Nanobody substitutions against a putative zinc ribbon protein

The surface this nanobody covers combines a largely hydrophobic helical face with neighbouring loops bearing cysteine, methionine and proline. It belongs to a putative zinc ribbon domain-containing protein from Chitinophagaceae. All structures and outcomes here are computed predictions, not measurements, and real binding may differ.

Target sequence: MKNRQLCQSCSMPIEDPVLRGTQKDGSKSSEYCKYCYQDGAFVDPALTLDEMRSIVIRKMEENKIPEDIIEVAVSSLPHLKRWNQASLKR

Starting nanobody: EVQLVESGGGLVQPGRSLTLSCAASGFTSDYIIHGWYRQAPGKQRELVAAIFLDLKYYADSVKGRFTISRDNAKNSIYLQMNSLRPEDTALYYCARFTLSARGLPEVWGQGTQVTVSS

In silico complex, binder last:
Amino acid sequence: MKNRQLCQSCSMPIEDPVLRGTQKDGSKSSEYCKYCYQDGAFVDPALTLDEMRSIVIRKMEENKIPEDIIEVAVSSLPHLKRWNQASLKR
Amino acid sequence: EVQLVESGGGLVQPGRSLTLSCAASGFTSDYIIHGWYRQAPGKQRELVAAIFLDLKYYADSVKGRFTISRDNAKNSIYLQMNSLRPEDTALYYCARFTLSARGLPEVWGQGTQVTVSS
């Protein structure tokens, strides 16, 4: 099975170039989606992992997603490159 | 652009089965929450089933009768509905939720009507 390429900020599949973000020179990012990354920078560069978790949790609760699914879903965020790389650079 | 299109609804007699399909333009993924919701006249919209990785959720009213599945090769989510009852009559929607503060625009399809009646 072909391994899907995932946005390293939000897990969205980005194998389709239309969904990819852009580097500063206009080329497509191989790591981030267009909703997270534009013009060589994150759309929300000051967003912390804790803030991201809180926003995602609230969005899912508003849509009645059960807590056990929410917990597993948000536990995957620290493993993405954006959030893991920031943690490692301390 | 991301778009969700539901199909497979119809009028069926009690006890029969239907399979709903949700075709996603672009992608489905193990790492995205996919769900089926329904709304009956005069009632609030309710989550019927959801899938994330190996986790599946079902509302108590449908456990043992409905099965959600995901086929990433076909970019599709399915709801197999067995032993249908009149109280299952509703407009059924698929939805998905990414792990993003901005995320994709949430796209709720127009829905597919399921009517269970003699």
């Amino acid at each position: 099975m072909k391994n899907r390429q995932l946005c390293q900020s939000c897990s969205m599949p980005i194998e389709d170039p239309v969904l990819r973000g852009t580097q500063k020179d206009g080329s497509k990012s191989s790591e981030y989606c267009k909703y997270c990354y534009q013009d060589g920078a994150f759309v929300d560069p000051a967003l912390t992992l804790d803030e991201m978790r809180s926003i995602v949790i609230r969005k899912m609760e508003e849509n009645k997603i059960p807590e056990d699914i929410i917990e597993v879903a948000v536990s995957s965020l620290p493993h993405l490159k954006r959030w893991n790389q920031a943690s490692l650079k301390r | 652009e991301v778009q969700l299109v539901e199909s497979g609804g119809g009028l069926v007699q009690p006890g029969r089965s239907l399979t709903l399909s949700c075709a996603a333009s672009g992608f489905t993924s193990d790492y995205i929450i996919h769900g089926w919701y329904r709304q009956a006249p005069g009632k609030q919209r309710e989550l019927v089933a959801a899938i994330f990785l190996d986790l599946k959720y079902y509302a108590d009213s449908v456990k043992g009768r409905f099965t959600i599945s995901r086929d990433n090769a076909k970019n599709s989510i399915y709801l197999q509905m067995n032993s249908l009852r009149p109280e299952d009559t509703a407009l059924y929607y698929c939805a998905r939720f990414t792990l993003s503060a901005r995320g994709l625009p949430e796209v709720w399809g127009q829905g597919t009507q399921v009517t269970v009646s003699s």

Residues are numbered sequentially along each chain, without an antibody numbering scheme. Each mutant is made from, and compared with, the baseline: the best design so far. Substitutions are always in the binder.

1. Problem: Phe52 in CDR2 rests on target Ile69, Val72 and Ala73, while Pro105 in CDR3 has no consistent partner. What do F52Y and P105L do? Solution: The mutant ranks higher and becomes the baseline. Tyr52 keeps the same helical patch, and Leu105 makes no lasting contact. The pose shifts, bringing binder Leu99 against target Ser11 and Val56 while some other contacts lapse. This reseating may explain the gain, but neither substitution can be credited alone.

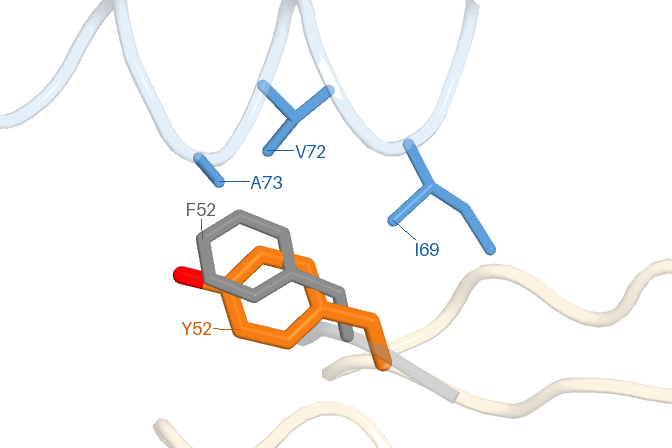
F52Y beside target Ile69, Val72 and Ala73, with the old side chain gray, the new one orange and target residues blue. Here and below, any dashes link polar atoms that lie close in one sampled model; a bond that most other predictions lack is treated as absent in the text.

2. Problem: In CDR3, Leu99 sits among target Ser11, Val56, Met60 and Leu77, and Ser100 grazes target Cys10, Met12 and Met52. How does L99F with S100P fare? Solution: It scores far below the baseline and is dropped. The binder cannot be placed reliably, so its new contacts are unknown. A bulky ring beside a backbone-restricting proline may prevent the loop from fitting.

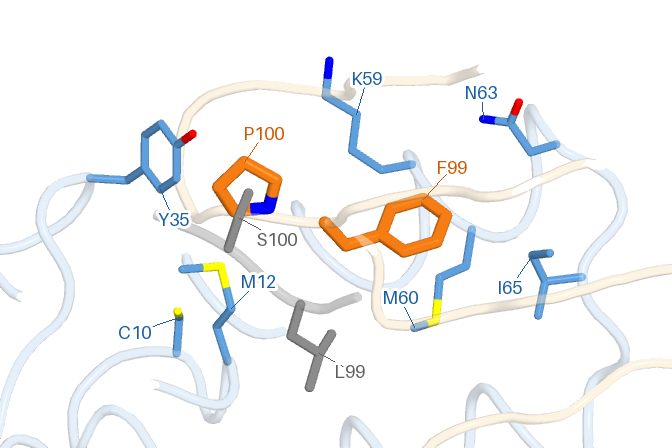
L99F and S100P with target Cys10, Met12, Tyr35, Lys59, Met60, Asn63 and Ile65.

3. Problem: What happens when L99D puts a carboxylate where the leucine meets target Ser11, Val56, Met60 and Leu77? Solution: The substitution is predicted to impair binding severely, and Leu99 stays. No dependable pose emerges. Burying a charge in this mostly nonpolar pocket would probably strip away its water without supplying a compensating partner.

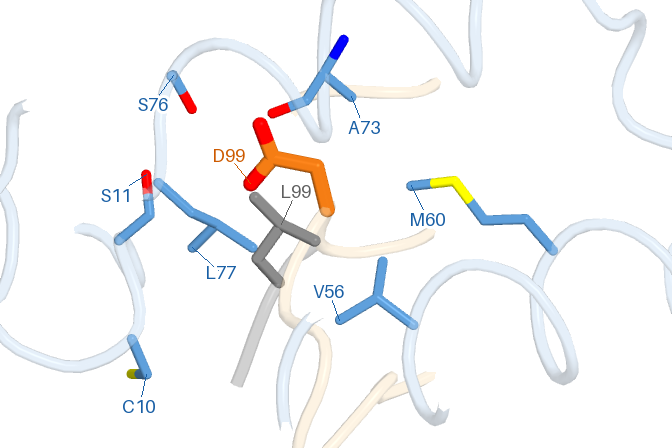
L99D laid onto the baseline pose, near target Ser11, Val56, Met60 and Leu77.

4. Problem: In CDR1, Phe27 touches target Leu19, and Tyr31 touches target Leu6. What is the effect of F27S with Y31F? Solution: The pair ranks far worse and is discarded. Ser27 has no regular partner, Phe31 only brushes target Pro13, and contacts elsewhere with target Tyr35, Met60 and Ile69 are lost. Removing a ring and a hydroxyl may loosen this edge of the interface, though their separate costs are unknown.

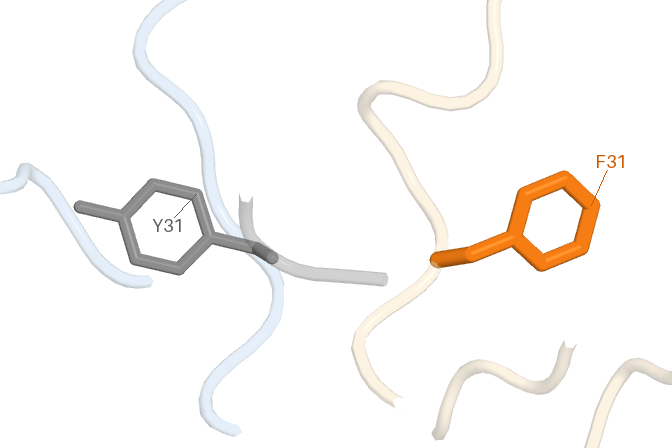
Y31F with the old binder laid onto the new pose and no target residue near enough to draw.

5. Problem: Leu55 in CDR2 lies on target Ile69 and Val72, and Gly103 in CDR3 skims target Ile55, Val56 and Lys59. How do L55Y and G103F compare? Solution: Together they are expected to reduce affinity greatly, so the baseline stands. The modelled placement is too uncertain to assign contacts. Either ring could crowd the target's helices, and replacing glycine may also restrict the loop's shape.

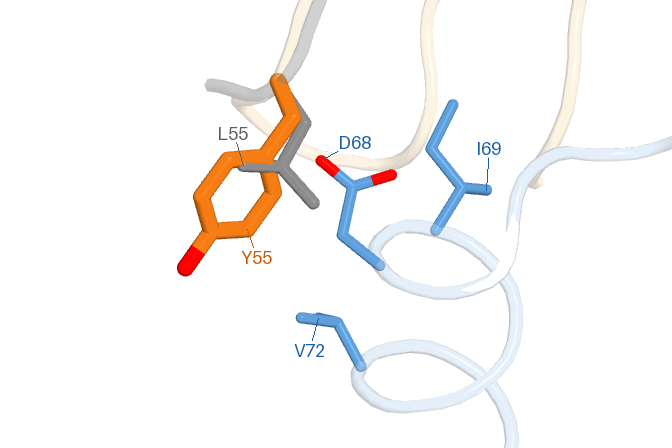
L55Y laid onto the baseline pose, beside target Asp68, Ile69 and Val72.

6. Problem: L99V shortens the side chain that meets target Ser11, Val56, Met60 and Leu77. Where does this mutant rank? Solution: It comes out about level, and the baseline keeps leucine. Val99 retains only target Val56. A smaller aliphatic group appears to be tolerated, suggesting that the kind of side chain matters more here than reaching every wall of the pocket.

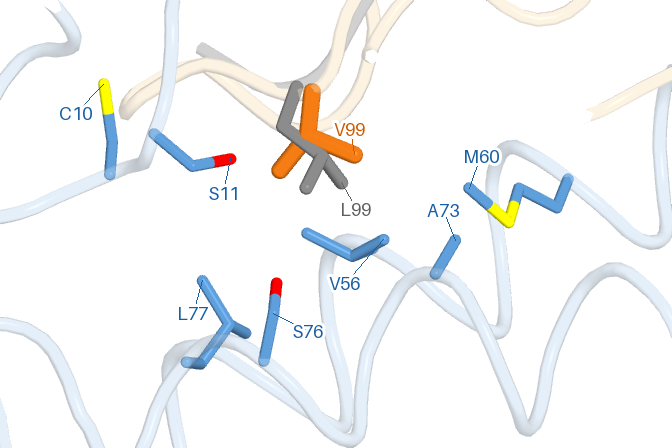
L99V among target Cys10, Ser11, Val56, Met60, Ala73, Ser76 and Leu77.

7. Problem: Binder Tyr31 leans on target Leu6, and binder Leu99 occupies the pocket around target Val56, Met60 and Leu77. What follows from Y31N with L99Y? Solution: The mutant ranks lower and is set aside. Asn31 still touches Leu6. Tyr99 adds target Cys10, Met52 and Ala73, hydrogen bonding to the Ala73 backbone, while binder Ala101 loses target Tyr35. The ring may gain its contacts at the expense of the loop's fit, although Y31N could also contribute.

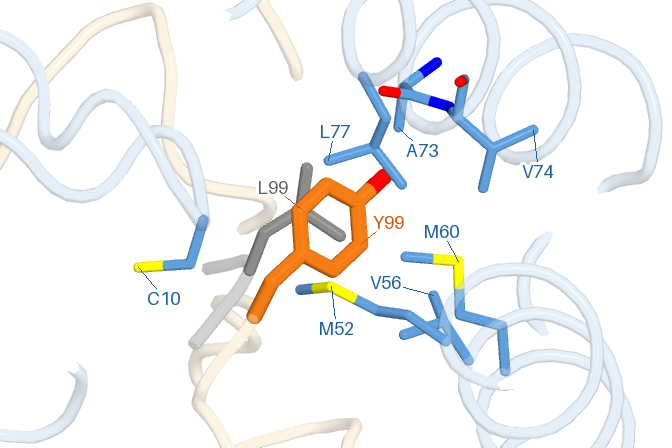
L99Y with target Cys10, Met52, Val56, Met60, Ala73, Val74 and Leu77.

8. Problem: In CDR2, Tyr52 and Leu55 share target Ile69 and Val72, with the tyrosine also reaching Ala73. What do Y52S and L55I change? Solution: They are predicted to impair binding, and neither is kept. Ile55 holds the leucine's partners, but Ser52 hardly reaches the helix, and contacts in CDR1 and CDR3 rearrange. A small polar residue probably covers this hydrophobic patch poorly, though its effect is not isolated.

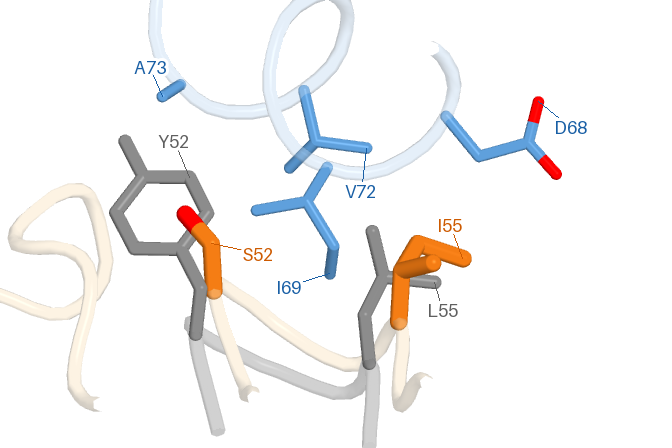
Y52S and L55I beside target Asp68, Ile69, Val72 and Ala73.

9. Problem: How does L99F behave alone, replacing the leucine that contacts target Ser11, Val56, Met60 and Leu77? Solution: It ranks far lower, leaving the baseline unchanged. Phe99 keeps target Val56 and Met60 but trades Ser11 and Leu77 for Cys10 and Ala73, and binder Ala101 again loses target Tyr35. The ring is thus costly even without S100P, perhaps because its flat, rigid shape suits the pocket poorly.

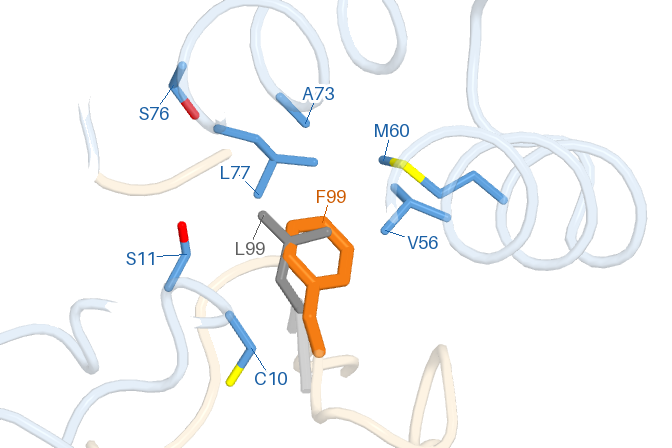
L99F among target Cys10, Ser11, Val56, Met60, Ala73 and Leu77.

10. Problem: Thr28 in CDR1 makes only glancing contact with target Glu15. What does T28R do? Solution: The ranking is essentially unchanged, and the substitution is not adopted. Arg28 also just grazes Glu15, so the opposite charges apparently form no stable salt bridge. Elsewhere, binder Ile33 trades target Met60 for Ile65, binder Leu105 gains target Met12, and contacts with target Ser11 and Tyr35 lapse.

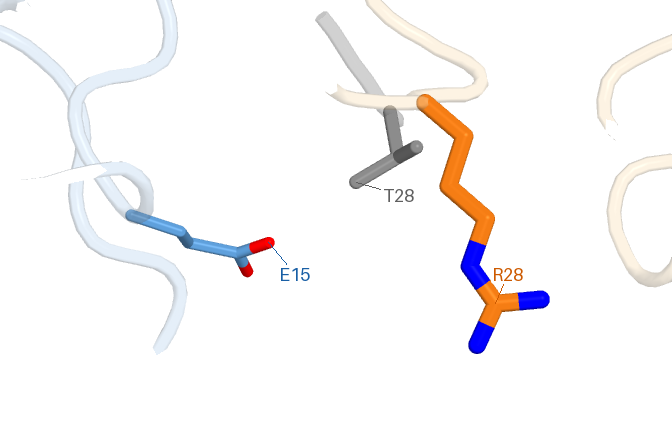
T28R near target Glu15.

11. Problem: T28I replaces that same threonine, at the fringe of target Glu15, with a nonpolar side chain. How does it fare? Solution: It scores above the baseline and takes its place. Ile28 has no persistent target contact, and the changes elsewhere match those of T28R, so contacts do not explain the gain. An effect on the shape of CDR1 is possible.

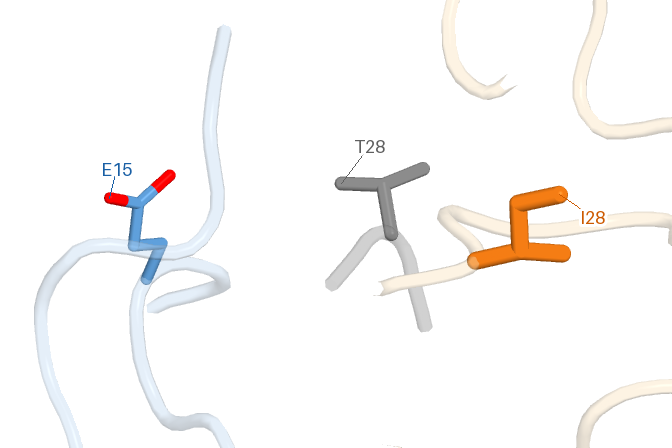
T28I near target Glu15.

12. Problem: In CDR3, Ala101 lightly touches target Cys10, Cys36, Leu47 and Met52, and Arg102 brushes target Ile55. What results from A101P with R102H? Solution: The pair is expected to enhance affinity, and both enter the baseline. Pro101 nestles against target Cys10, Tyr35 and Cys36. His102 lies against target Asp44 and Leu47 and hydrogen bonds to Asp44. Proline may steady the loop while histidine supplies a polar partner, but their contributions are not separated.

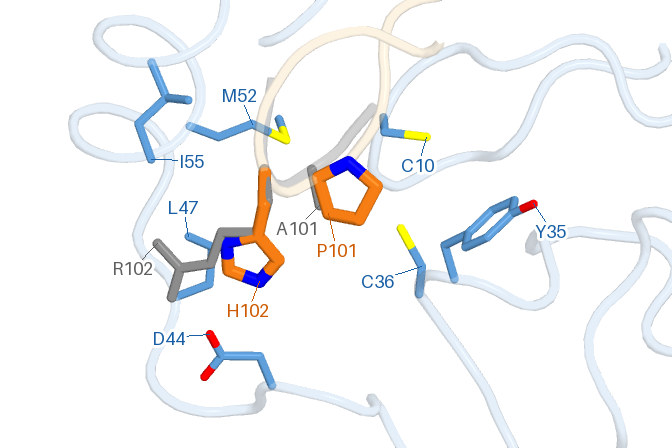
A101P and R102H with target Cys10, Tyr35, Cys36, Asp44, Leu47, Met52 and Ile55.

13. Problem: Binder Leu99 now contacts target Val56, Ala73 and Leu77, while binder His102 engages target Asp44 and Leu47. What do L99I and H102R do? Solution: The mutant scores about even with the baseline, which is retained. Ile99 meets target Cys10, Val56, Met60 and Ala73, and Arg102 only skims target Ile55. Either the hydrogen bond to Asp44 is worth little, or the isoleucine offsets its loss.

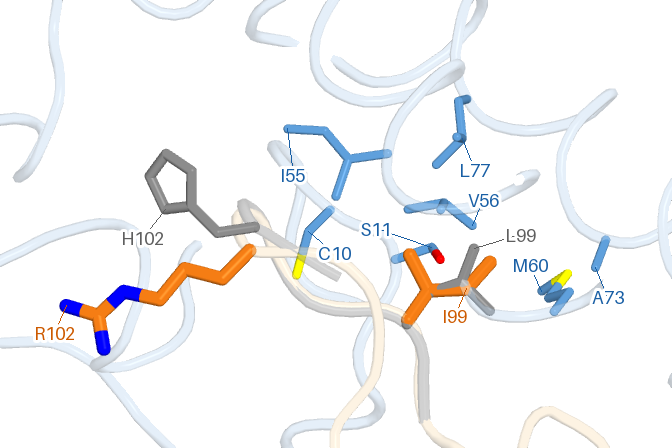
L99I and H102R with target Cys10, Ile55, Val56, Met60, Ala73 and Leu77.

14. Problem: Tyr57 in CDR2 rests on target Pro66, and Phe97 in CDR3 on target Asn63 and Ile65. How does Y57L with F97Y compare? Solution: It ranks far worse and is dropped. Leu57 keeps Pro66 and adds target Asp68 and Ile69, and Tyr97 keeps the phenylalanine's partners. However, binder Leu99 loses target Ala73 and Leu77, and framework Leu47 loses target Lys64. Either substitution might disturb the binder's seating.

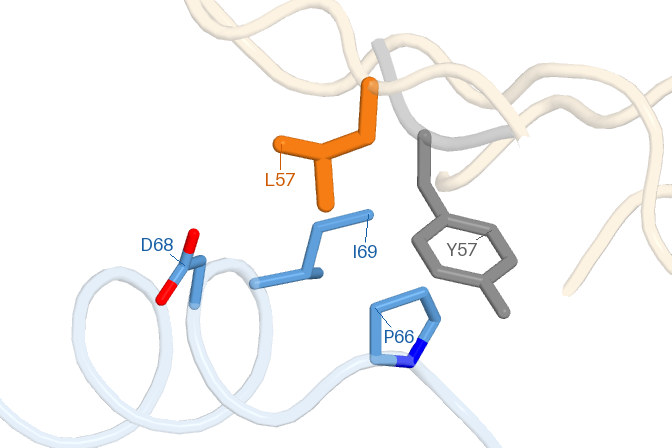
Y57L beside target Pro66, Asp68 and Ile69.

15. Problem: Binder Tyr52 covers target Ile69, Val72 and Ala73, and binder Tyr57 meets target Pro66. What comes of Y52V with Y57F? Solution: A large loss of affinity is predicted, so both tyrosines stay. Val52 keeps the same partners, Phe57 adds target Ile69, and nearby binder residues gain helix contacts, while framework Leu47 loses target Lys64. These changes hardly account for so large a drop. The ring at 52 or the hydroxyl at 57 may matter.

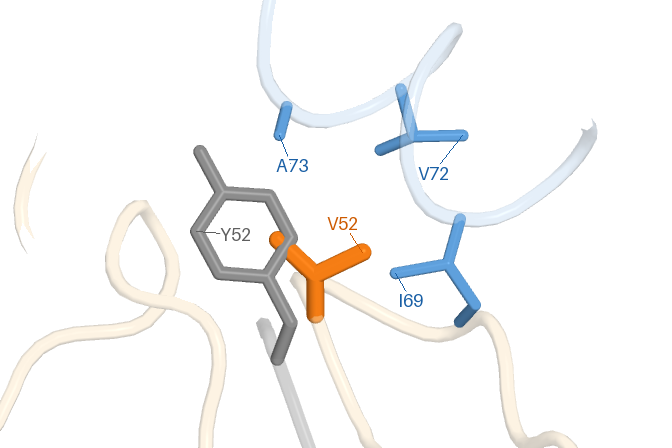
Y52V beside target Ile69, Val72 and Ala73.

16. Problem: Binder Tyr57 lies on target Pro66, and binder Gly103 passes close to target Ile55, Val56 and Lys59. What is the effect of Y57F with G103W? Solution: The mutant scores far below the baseline and is not kept. Phe57 stays on Pro66, but the pose shifts and Trp103 meets target Met12 and Tyr35. Some contacts form elsewhere, while binder Ile33, Thr98 and Pro101 lose target Ile65, Met12 and Cys10, respectively. Tryptophan may lack room where glycine sits, although Y57F could share the cost.

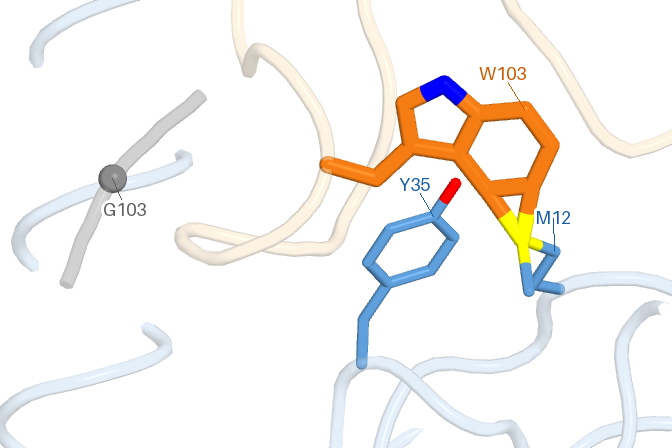
G103W with the old binder laid onto the new pose, beside target Met12 and Tyr35.

The best design carries T28I, F52Y, A101P, R102H and P105L. It ranks far better than the starting nanobody, and its interface is predicted with confidence.

Final nanobody: EVQLVESGGGLVQPGRSLTLSCAASGFISDYIIHGWYRQAPGKQRELVAAIYLDLKYYADSVKGRFTISRDNAKNSIYLQMNSLRPEDTALYYCARFTLSPHGLLEVWGQGTQVTVSS

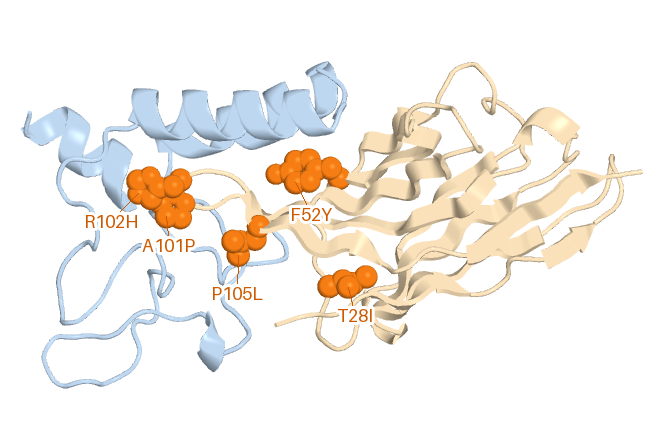
The final complex, with the target pale blue, the binder pale orange and side chains that differ from the start as orange spheres.

Against this target, the predictions favor hydrophobic cover of the helices and a closely fitted CDR3. Binder position 99 suits an aliphatic side chain near target Val56, Ala73 and Leu77: leucine, valine or probably isoleucine. Binder Tyr52 and Leu55 cover target Ile69 and Val72, while the binder's Tyr57 and Phe97 rings rest on the target loop from Asn63 to Pro66. Binder Tyr37 and Glu106 add hydrogen bonds to target Asn63. In CDR3, proline at 101 paired with histidine at 102 is favored against the target's cysteine loops and Asp44, and Leu105 covers target Met12 and Tyr35. Isoleucine is favored at binder position 28, apparently indirectly.

The predictions argue most clearly against aspartate or an aromatic ring at 99. On evidence from paired substitutions only, they also disfavor small residues at 52, large rings in place of Gly103, and replacing Tyr31 or Tyr57. Extra contacts alone are a poor guide, since several mutants gain them and still rank lower.